# Mutating a minibinder against a sigma factor domain

The target is a bacterial RNA polymerase sigma factor 70 region 4 type 2 domain-containing protein.

Target sequence: MRGDKRAGRGGKGGLGRVTRPSVVGAGKAGLAFDVCLEVYRAAKDLLSQKITILHHESSSQYQWRPDRRPRLAEFIADFAIAGERALAHRVKRRDPGSASRLILFRMFYLGGGDYERVRREIGISPDTWADWAEEIRRRAGRELLKRGVFPPSRYFLK

Starting binder sequence: MISALLQELAKRLQELLKAFKRSDPDDFDPEDFDDFIEVMKDLLESVMAHRGHPDVVLVFERIDDRPYRVYVRRRDDDDQ

The predicted pose of the binder on its target:
């Protein structure tokens, strides 16, 4: 038995393929997740570089805009909270994969872990990974929309 | 030199563009993707400049005011 057997729906969709294309697109929720995930990755990368810079101004190659720092951290936190809340709801329902899907989200999407390493640590097949990634996209994406985390521009362009 | 990571990012952004173009226009404001690209340009160019590569830019092309193509390139010295 593989991946909830839901991958059989027609149509091509899905954004933010982790390692393989989604067979059924997640629609609005999936697109919202994929957009926010790309911003999260870039924002987290930028924030981590700024944290490692000591207070020596001459070491900066690019001027850090002072009005961006609170928004970076706020977005990063809101993205993480949305995903955790979306996935934590299922842990209490005795869903056999629910805790592991939350771990996948934390290690791979939030932590930026390597696909093969994370997949093997969790102990799932590539097909199971694809099914769980799609479920994460739908659930977290819906929560991102509900909480107003999408569109991410509200954190940066205003 | 543009790294494999930037090439993978450009590929993912292009896939997002394709999916956005296929989406129901009632689901998303057309400006949402343009705004997303502006955010990504700002963040990624900042990250790359901080890593010592200030000549890397994210390019977002349009045809007839519609998003067409997203890719990463190096800015030429003569562009200035």
């Amino acid at each position: 038995m593989r991946g909830d057997k839901r991958a059989g729906r027609g149509g091509k969709g899905g954004l933010g393929r982790v390692t393989r294309p989604s067979v059924v697109g997640a629609g609005k929720a999936g697109l919202a997740f994929d957009v926010c995930l790309e911003v999260y990755r870039a924002a987290k990368d930028l924030l981590s570089q700024k944290i490692t810079i000591l207070h020596h101004e001459s070491s900066s190659q690019y001027q850090w805009r002072p009005d961006r720092r609170p928004r970076l951290a706020e977005f990063i936190a809101d993205f993480a909270i949305a995903g955790e809340r979306a996935l934590a709801h299922r842990v209490k329902r005795r869903d056999p994969g629910s805790a592991s899907r939350l771990i996948l989200f934390r290690m791979f999407y939030l932590g930026g872990g390597d696909y093969e390493r994370v997949r093997r640590e969790i102990g799932i097949s590539p097909d199971t990974w694809a099914d769980w990634a799609e479920e994460i996209r739908r659930r977290a994406g819906r929560e991102l929309l509900k909480r107003g985390v999408f569109p991410p521009s509200r954190y940066f362009l205003k | 030199m543009i790294s494999a990571l930037l090439q993978e990012l450009a590929k993912r952004l292009q896939e997002l563009l394709k999916a956005f173009k296929r989406s129901d226009p009632d689901d998303f404001d057309p400006e949402d993707f343009d705004d997303f690209i502006e955010v990504m340009k700002d963040l990624l160019e900042s990250v790359m400049a901080h890593r010592g590569h200030p000549d890397v830019v994210l390019v977002f092309e349009r045809i007839d005011d519609r998003p067409y193509r997203v890719y990463v390139r190096r800015r030429d010295d003569d562009d200035q």

Every structure and effect described here comes from a computer model's prediction, not from measurement.

## 1. Ala19 to Gly, Ser23 to Tyr, Arg51 to Leu

In the starting binder, the first parent, Ala19 in helix 1 and Ser23 in the following loop graze target Leu31. Arg51 in helix 2 forms a salt bridge with target Asp45.

Predicted affinity decreases sharply, and the binder cannot be placed with confidence. Leucine cannot keep the salt bridge, and glycine may loosen the helix.

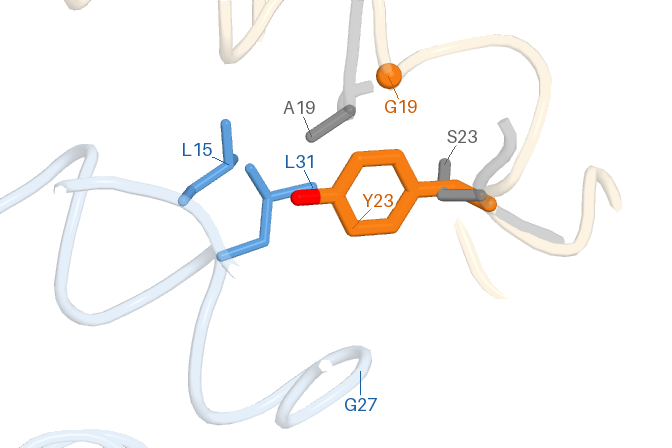
Ser23 to Tyr and Ala19 to Gly, overlaid on the parent's pose near target Gly27 and Leu31, with old side chains gray, new ones orange and target residues blue. Here and below, any dashes link polar atoms that lie close in one sampled model; the text counts only contacts that most of the models share.

## 2. Arg12 to Asn, Phe28 to Leu

Binder Arg12, in helix 1, pairs with target Glu38 while lying near the like-charged target Arg41. The binder's loop residue Phe28 rests against target Lys28, Leu31 and Phe150.

The modelled interaction gets much weaker, with no reliable pose. Asparagine lacks the charge, and leucine probably fills the aromatic ring's space poorly.

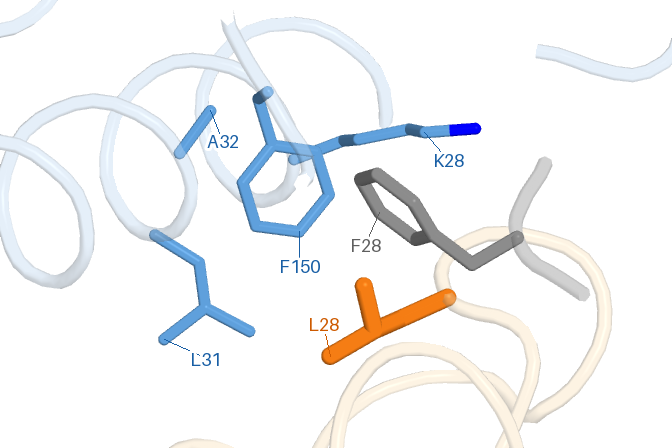
Phe28 to Leu beside target Lys28, Leu31 and Phe150.

## 3. Ser23 to Asn, Arg51 to Gln

Neutral amides replace binder Ser23, at the edge of target Leu31, and binder Arg51, the partner of target Asp45.

The pair is predicted to be very damaging and leaves the binding mode uncertain. As in design 1, the lost salt bridge is a plausible cause, although both designs also alter Ser23.

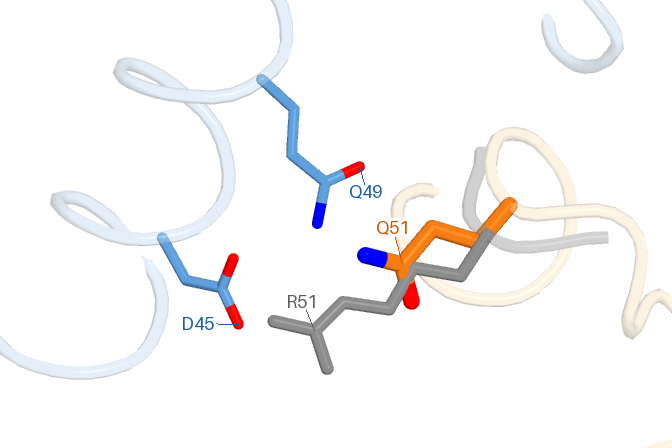
Arg51 to Gln, overlaid on the parent's pose near target Asp45 and Gln49.

## 4. Arg12 to Asn, Phe36 to Tyr

Binder Arg12 pairs with target Glu38, and Phe36 in helix 2 lies against target Val35, Glu38 and Val39.

A large decrease in predicted affinity follows, without a dependable pose. Besides losing a charge pair, the design may push a hydroxyl against nonpolar valines.

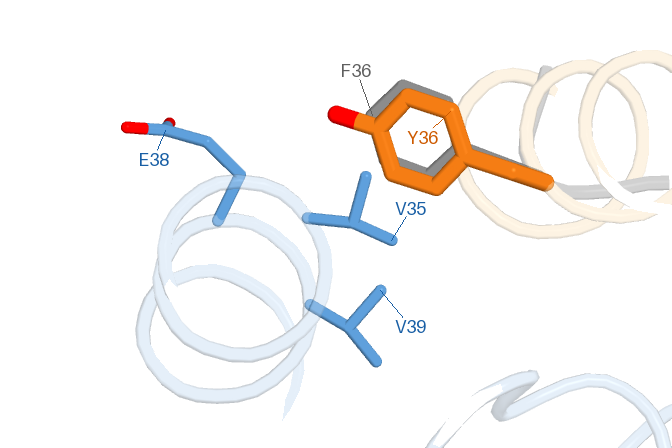
Phe36 to Tyr beside target Val35, Glu38 and Val39.

## 5. Arg12 to Glu, Phe28 to Tyr, Val47 to Ala

In the parent, Arg12 bridges to target Glu38, Phe28 contacts target Lys28, Leu31 and Phe150, and Val47 in helix 2 meets target Asp45 and Leu46.

The modelled interaction is far weaker, and no clear placement emerges. Glutamate may repel target Glu38, though the added hydroxyl and the smaller alanine could also contribute.

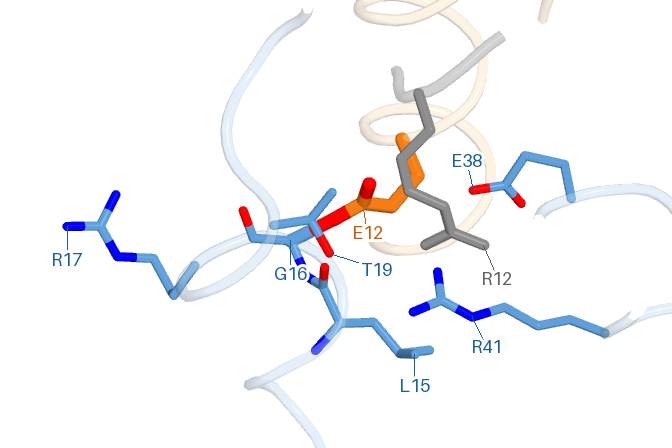
Arg12 to Glu near target Glu38 and Arg41.

## 6. Arg12 to Met, Glu15 to Tyr, His50 to Val

Binder Arg12 pairs with target Glu38, nearby Glu15 has no consistent target contact, and His50 in helix 2 touches target Gln49.

Predicted affinity decreases greatly, and the pose is unresolved. Methionine keeps much of arginine's length without its charge, which may matter, but the other mutations prevent a firm assignment.

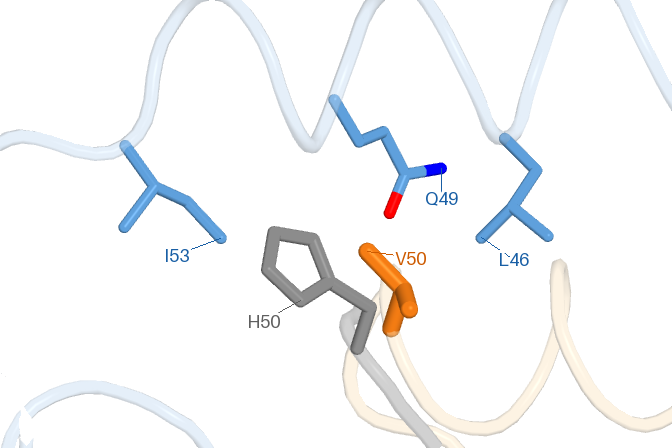
His50 to Val, overlaid on the parent's pose near target Leu46, Gln49 and Ile53.

## 7. Asp35 to Glu, Asp42 to Phe

Both positions lie in binder helix 2. Asp35 touches target Ser153 and Leu157, while Asp42 forms a salt bridge with target Arg68.

Predicted affinity increases, and this design becomes the parent. Phe42 nestles among target Tyr62, Gln63, Trp64, Pro70 and Phe156, and Glu35 hydrogen-bonds to target Ser153. The pose shifts: binder Glu38 gains hydrogen bonds to target Ser60 and Gln61, while contacts with target Leu157 disappear. Burying a ring among aromatic residues probably outweighs the lost salt bridge, although neither mutation is tested alone.

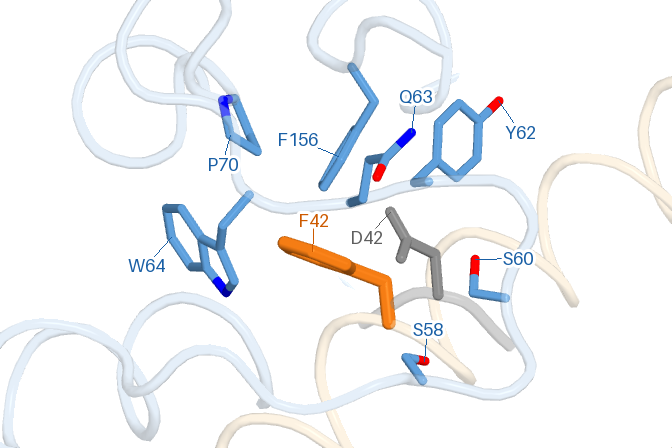
Asp42 to Phe among target Tyr62, Gln63, Trp64, Pro70 and Phe156.

## 8. Val39 to Thr, Ser46 to Gly, Ala49 to Pro

Binder Val39 sits against target Val39, Tyr62, Ser153 and Phe156. Further along helix 2, Ser46 touches target Leu46 and hydrogen-bonds to target Trp64, and Ala49 meets target His56.

The combination is predicted to be highly damaging, with no trustworthy pose. Threonine brings polarity into a largely hydrophobic site, and glycine and proline may both destabilize the helix.

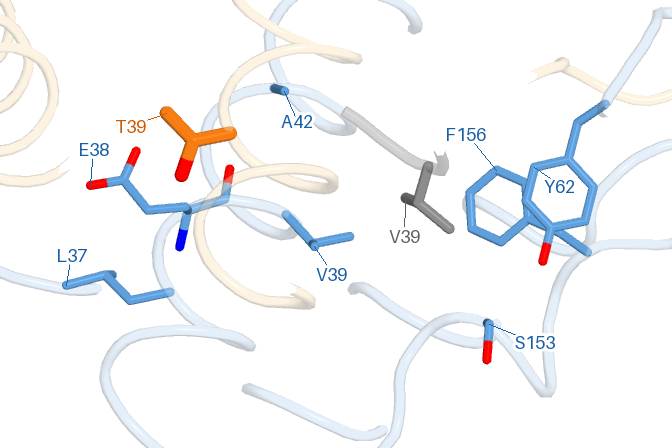
Val39 to Thr, overlaid on the parent's pose near target Val39, Tyr62, Ser153 and Phe156.

## 9. Leu5 to Lys, Asp27 to Ala, Ala49 to Pro

Binder Leu5, in helix 1, has no regular target partner. Asp27 in the binder's loop leans on target Lys28 and makes a backbone hydrogen bond to it, while Ala49 touches target His56.

The modelled interaction gets much weaker. Lys5 makes no steady contact, Ala27 keeps only the backbone bond, and Pro49 loses target His56. Binder Phe42 exchanges target Gln63 and Phe156 for Ile53, suggesting that proline disturbs how helix 2 sits.

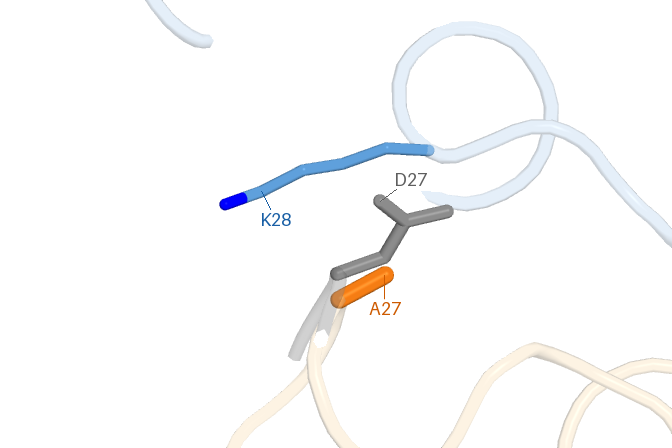
Asp27 to Ala beside target Lys28.

## 10. Glu38 to Val, Leu43 to Ile, His50 to Leu

Binder Glu38 hydrogen-bonds to target Ser60 and Gln61, and Leu43 fits among target Val39, Ala42, Ala43, Leu72 and Phe156. Binder His50 touches target Ile51 and bonds to the backbone of target Thr52.

Predicted affinity decreases steeply. Val38 loses hold of the target, Ile43 contacts target Ala42, Leu46 and Phe156, and Leu50 only skims the surface. The binder's loop also loses contacts. Nonpolar side chains cannot replace the hydrogen bonds, and isoleucine's branching may fit less well.

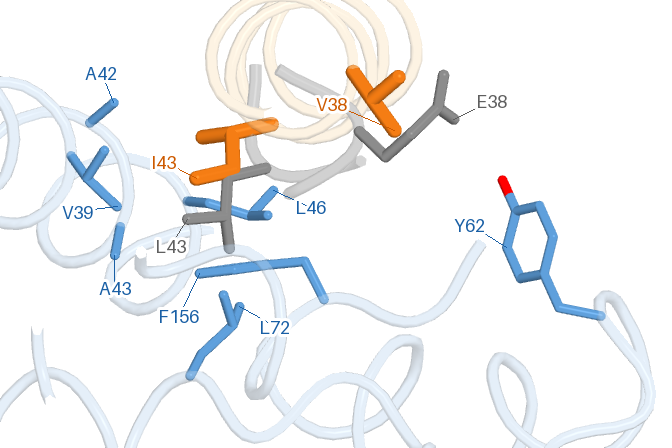
Leu43 to Ile and Glu38 to Val near target Ala42, Leu46, Tyr62 and Phe156.

## 11. Leu13 to Lys, Glu35 to Ile, His50 to Ser

Leu13 in binder helix 1 brushes target Glu38, Glu35 hydrogen-bonds to target Ser153, and His50 engages target Ile51 and Thr52.

These mutations are predicted to be damaging. Lys13 gains a salt bridge to target Glu38, Ile35 touches target Pro151 and Ser153, and Ser50 bonds to target Gln49. These gains apparently fail to offset the original hydrogen bonds and some lost packing by binder Phe36 and Val39.

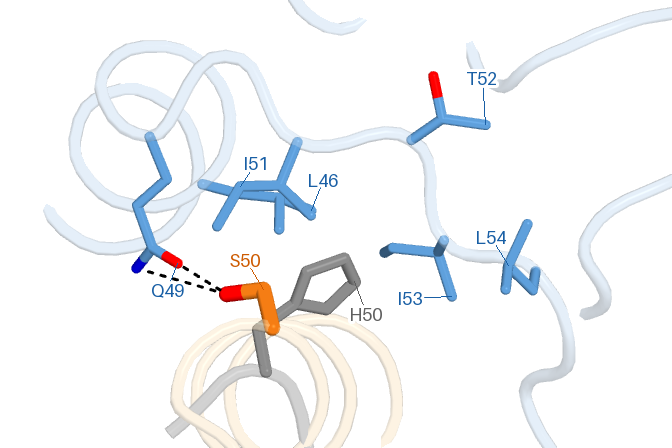
His50 to Ser near target Gln49, Ile51 and Thr52.

## 12. Leu16 to Ala, Phe20 to Asn, Arg51 to Lys

In binder helix 1, Leu16 rests on target Asp34 and Phe20 on target Val35. Binder Arg51 pairs with target Asp45.

The modelled interaction becomes far weaker. All three replacements make only glancing contact, and binder Ser46 loses its bond to target Trp64. Smaller side chains probably leave helix 1 underpacked, and lysine does not preserve the salt bridge despite its charge.

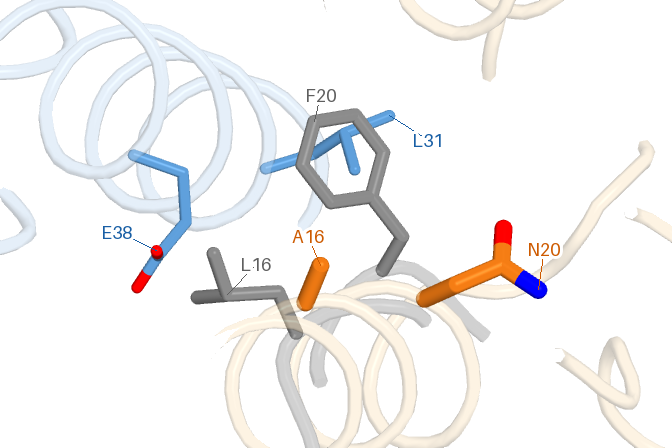
Leu16 to Ala and Phe20 to Asn near target Leu31 and Glu38, with the parent overlaid on the new pose.

## 13. Ser46 to Gly, Val47 to Tyr

Binder Ser46 contacts target Leu46 and Trp64, and its neighbor Val47 lies against target Asp45 and Leu46.

Predicted affinity decreases. Tyr47 additionally reaches target Gln49, and binder Glu35 pairs with target Lys158, but Gly46 makes little contact. Binder His50 loses its bond to target Thr52, and Arg51 its salt bridge. Glycine's flexibility and the lost polar contacts may outweigh the gains.

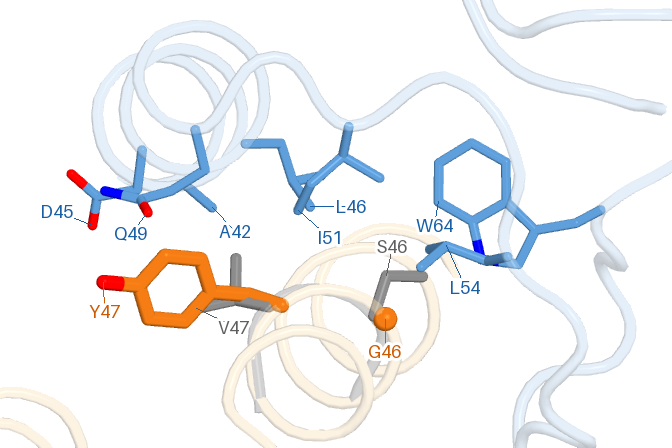
Val47 to Tyr and Ser46 to Gly near target Asp45, Leu46, Gln49 and Trp64.

## 14. Met40 to Tyr, Glu45 to Ser

In binder helix 2, Met40 lies against target Glu38 and Val39, while Glu45 hydrogen-bonds to the target loop at Ser58 and Ser59.

The change is predicted to be severely damaging, and the binder finds no convincing position. Tyrosine may be too bulky for methionine's site, and serine too short to reach the loop.

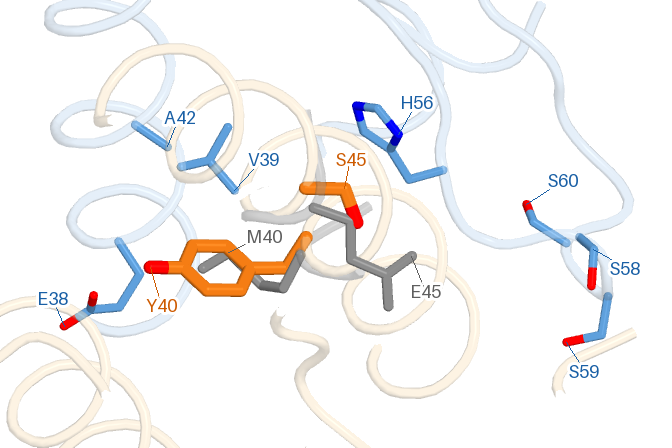
Glu45 to Ser and Met40 to Tyr near target Glu38, Val39, Ser58 and Ser59.

## 15. Leu5 to Lys, Ser23 to Met, Val47 to Tyr

Binder Leu5 has no stable target contact, Ser23 grazes target Leu31, and Val47 meets target Asp45 and Leu46.

The modelled interaction gets stronger, making this design the parent. Met23 lies across target Gly27, Lys28 and Leu31, Tyr47 adds target Gln49, and Lys5 has no steady partner. Binder Phe42 trades target Pro70 for Arg68. The larger side chains at 23 and 47 plausibly extend the packing at both ends of the interface. Lys5 and Tyr47 also appear in designs 9 and 13, respectively, so a setback for a group of mutations need not rule out each member.

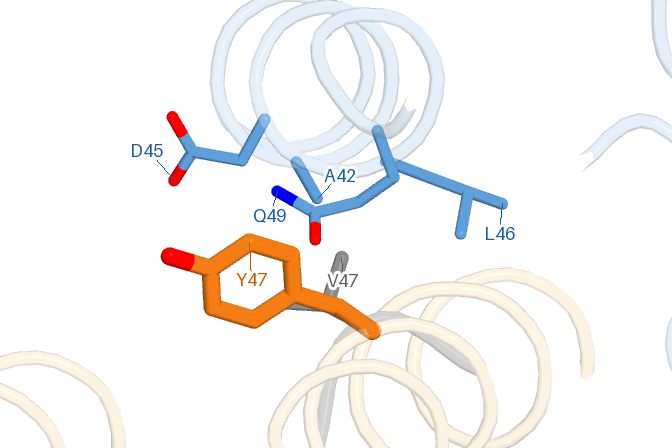
Val47 to Tyr beside target Asp45, Leu46 and Gln49.

## 16. Leu16 to Asn, Lys41 to Asp, Ala49 to Arg

Binder Leu16 touches target Asp34. In helix 2, Lys41 meets target Ser60 and Ala49 meets target His56.

Predicted affinity decreases markedly, with no reliable pose to explain why. Asparagine and aspartate both favor helices less than the residues they replace, and arginine may crowd target His56.

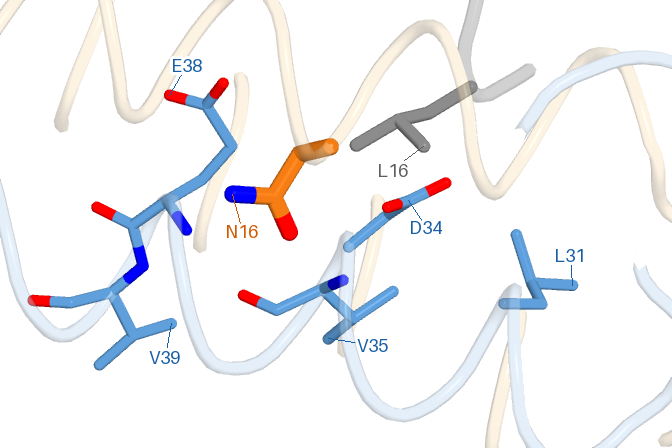
Leu16 to Asn, overlaid on the parent's pose near target Leu31, Asp34 and Val35.

## 17. Arg12 to Lys, Phe36 to Val

Binder Arg12 both touches and forms a salt bridge with target Glu38, and Phe36 covers target Val35, Glu38 and Val39.

The modelled interaction gets much weaker. Lys12 loses the salt bridge yet remains near the positive target Arg41, while Val36 touches only target Val35 and Pro152. A new bridge from binder Lys5 to target Asp45 does not compensate. Keeping charge or hydrophobicity seems insufficient when reach and shape change.

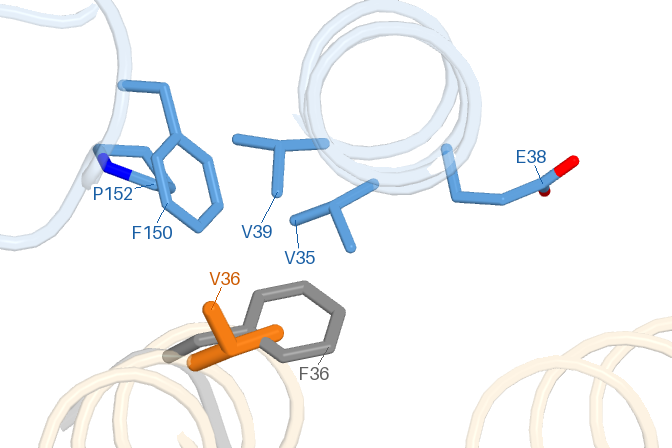
Phe36 to Val near target Val35, Glu38, Val39 and Pro152.

## What the predictions favor

The best binder is design 15, with far higher predicted affinity than the start. It carries Asp35 to Glu and Asp42 to Phe from design 7, plus Leu5 to Lys, Ser23 to Met and Val47 to Tyr.

Final binder sequence: MISAKLQELAKRLQELLKAFKRMDPDDFDPEDFDEFIEVMKFLLESYMAHRGHPDVVLVFERIDDRPYRVYVRRRDDDDQ

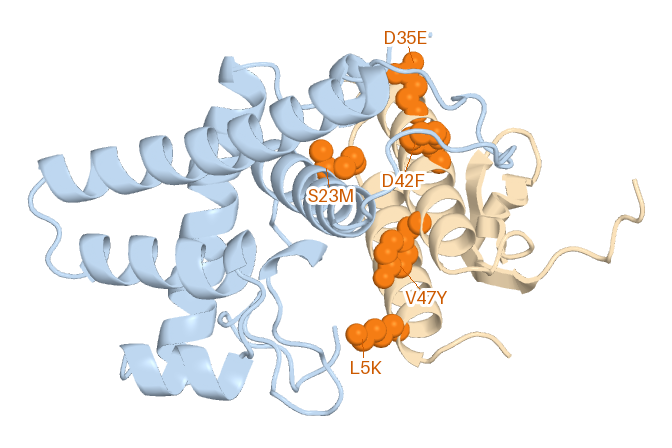
The final complex, with the target pale blue, the binder pale orange and side chains that differ from the start as orange spheres.

The predictions favor a hydrophobic face on binder helix 2. Phe36, Val39, Met40 and Leu43 cover the target helix from Val35 to Ala43, and an aromatic ring at binder position 42 meets target Tyr62, Trp64 and Phe156. At one end, binder Phe20, Met23 and Phe28 gather around target Leu31, with binder Leu16 nearby. At the other, binder Tyr47 and His50 reach target Gln49.

Around this core, the models favor long polar side chains: binder Arg12 for target Glu38, binder Glu35 for target Ser153 and Lys158, and binder Glu38 and Glu45 for the target loop from Ser58 to Gln61.

They disfavor glycine or proline in the helices, smaller or more polar core residues, and removal of hydrogen-bonding groups from helix 2. Even lysine in place of arginine fails to keep the modelled salt bridges. Because every design combines mutations, these preferences for individual positions remain inferences.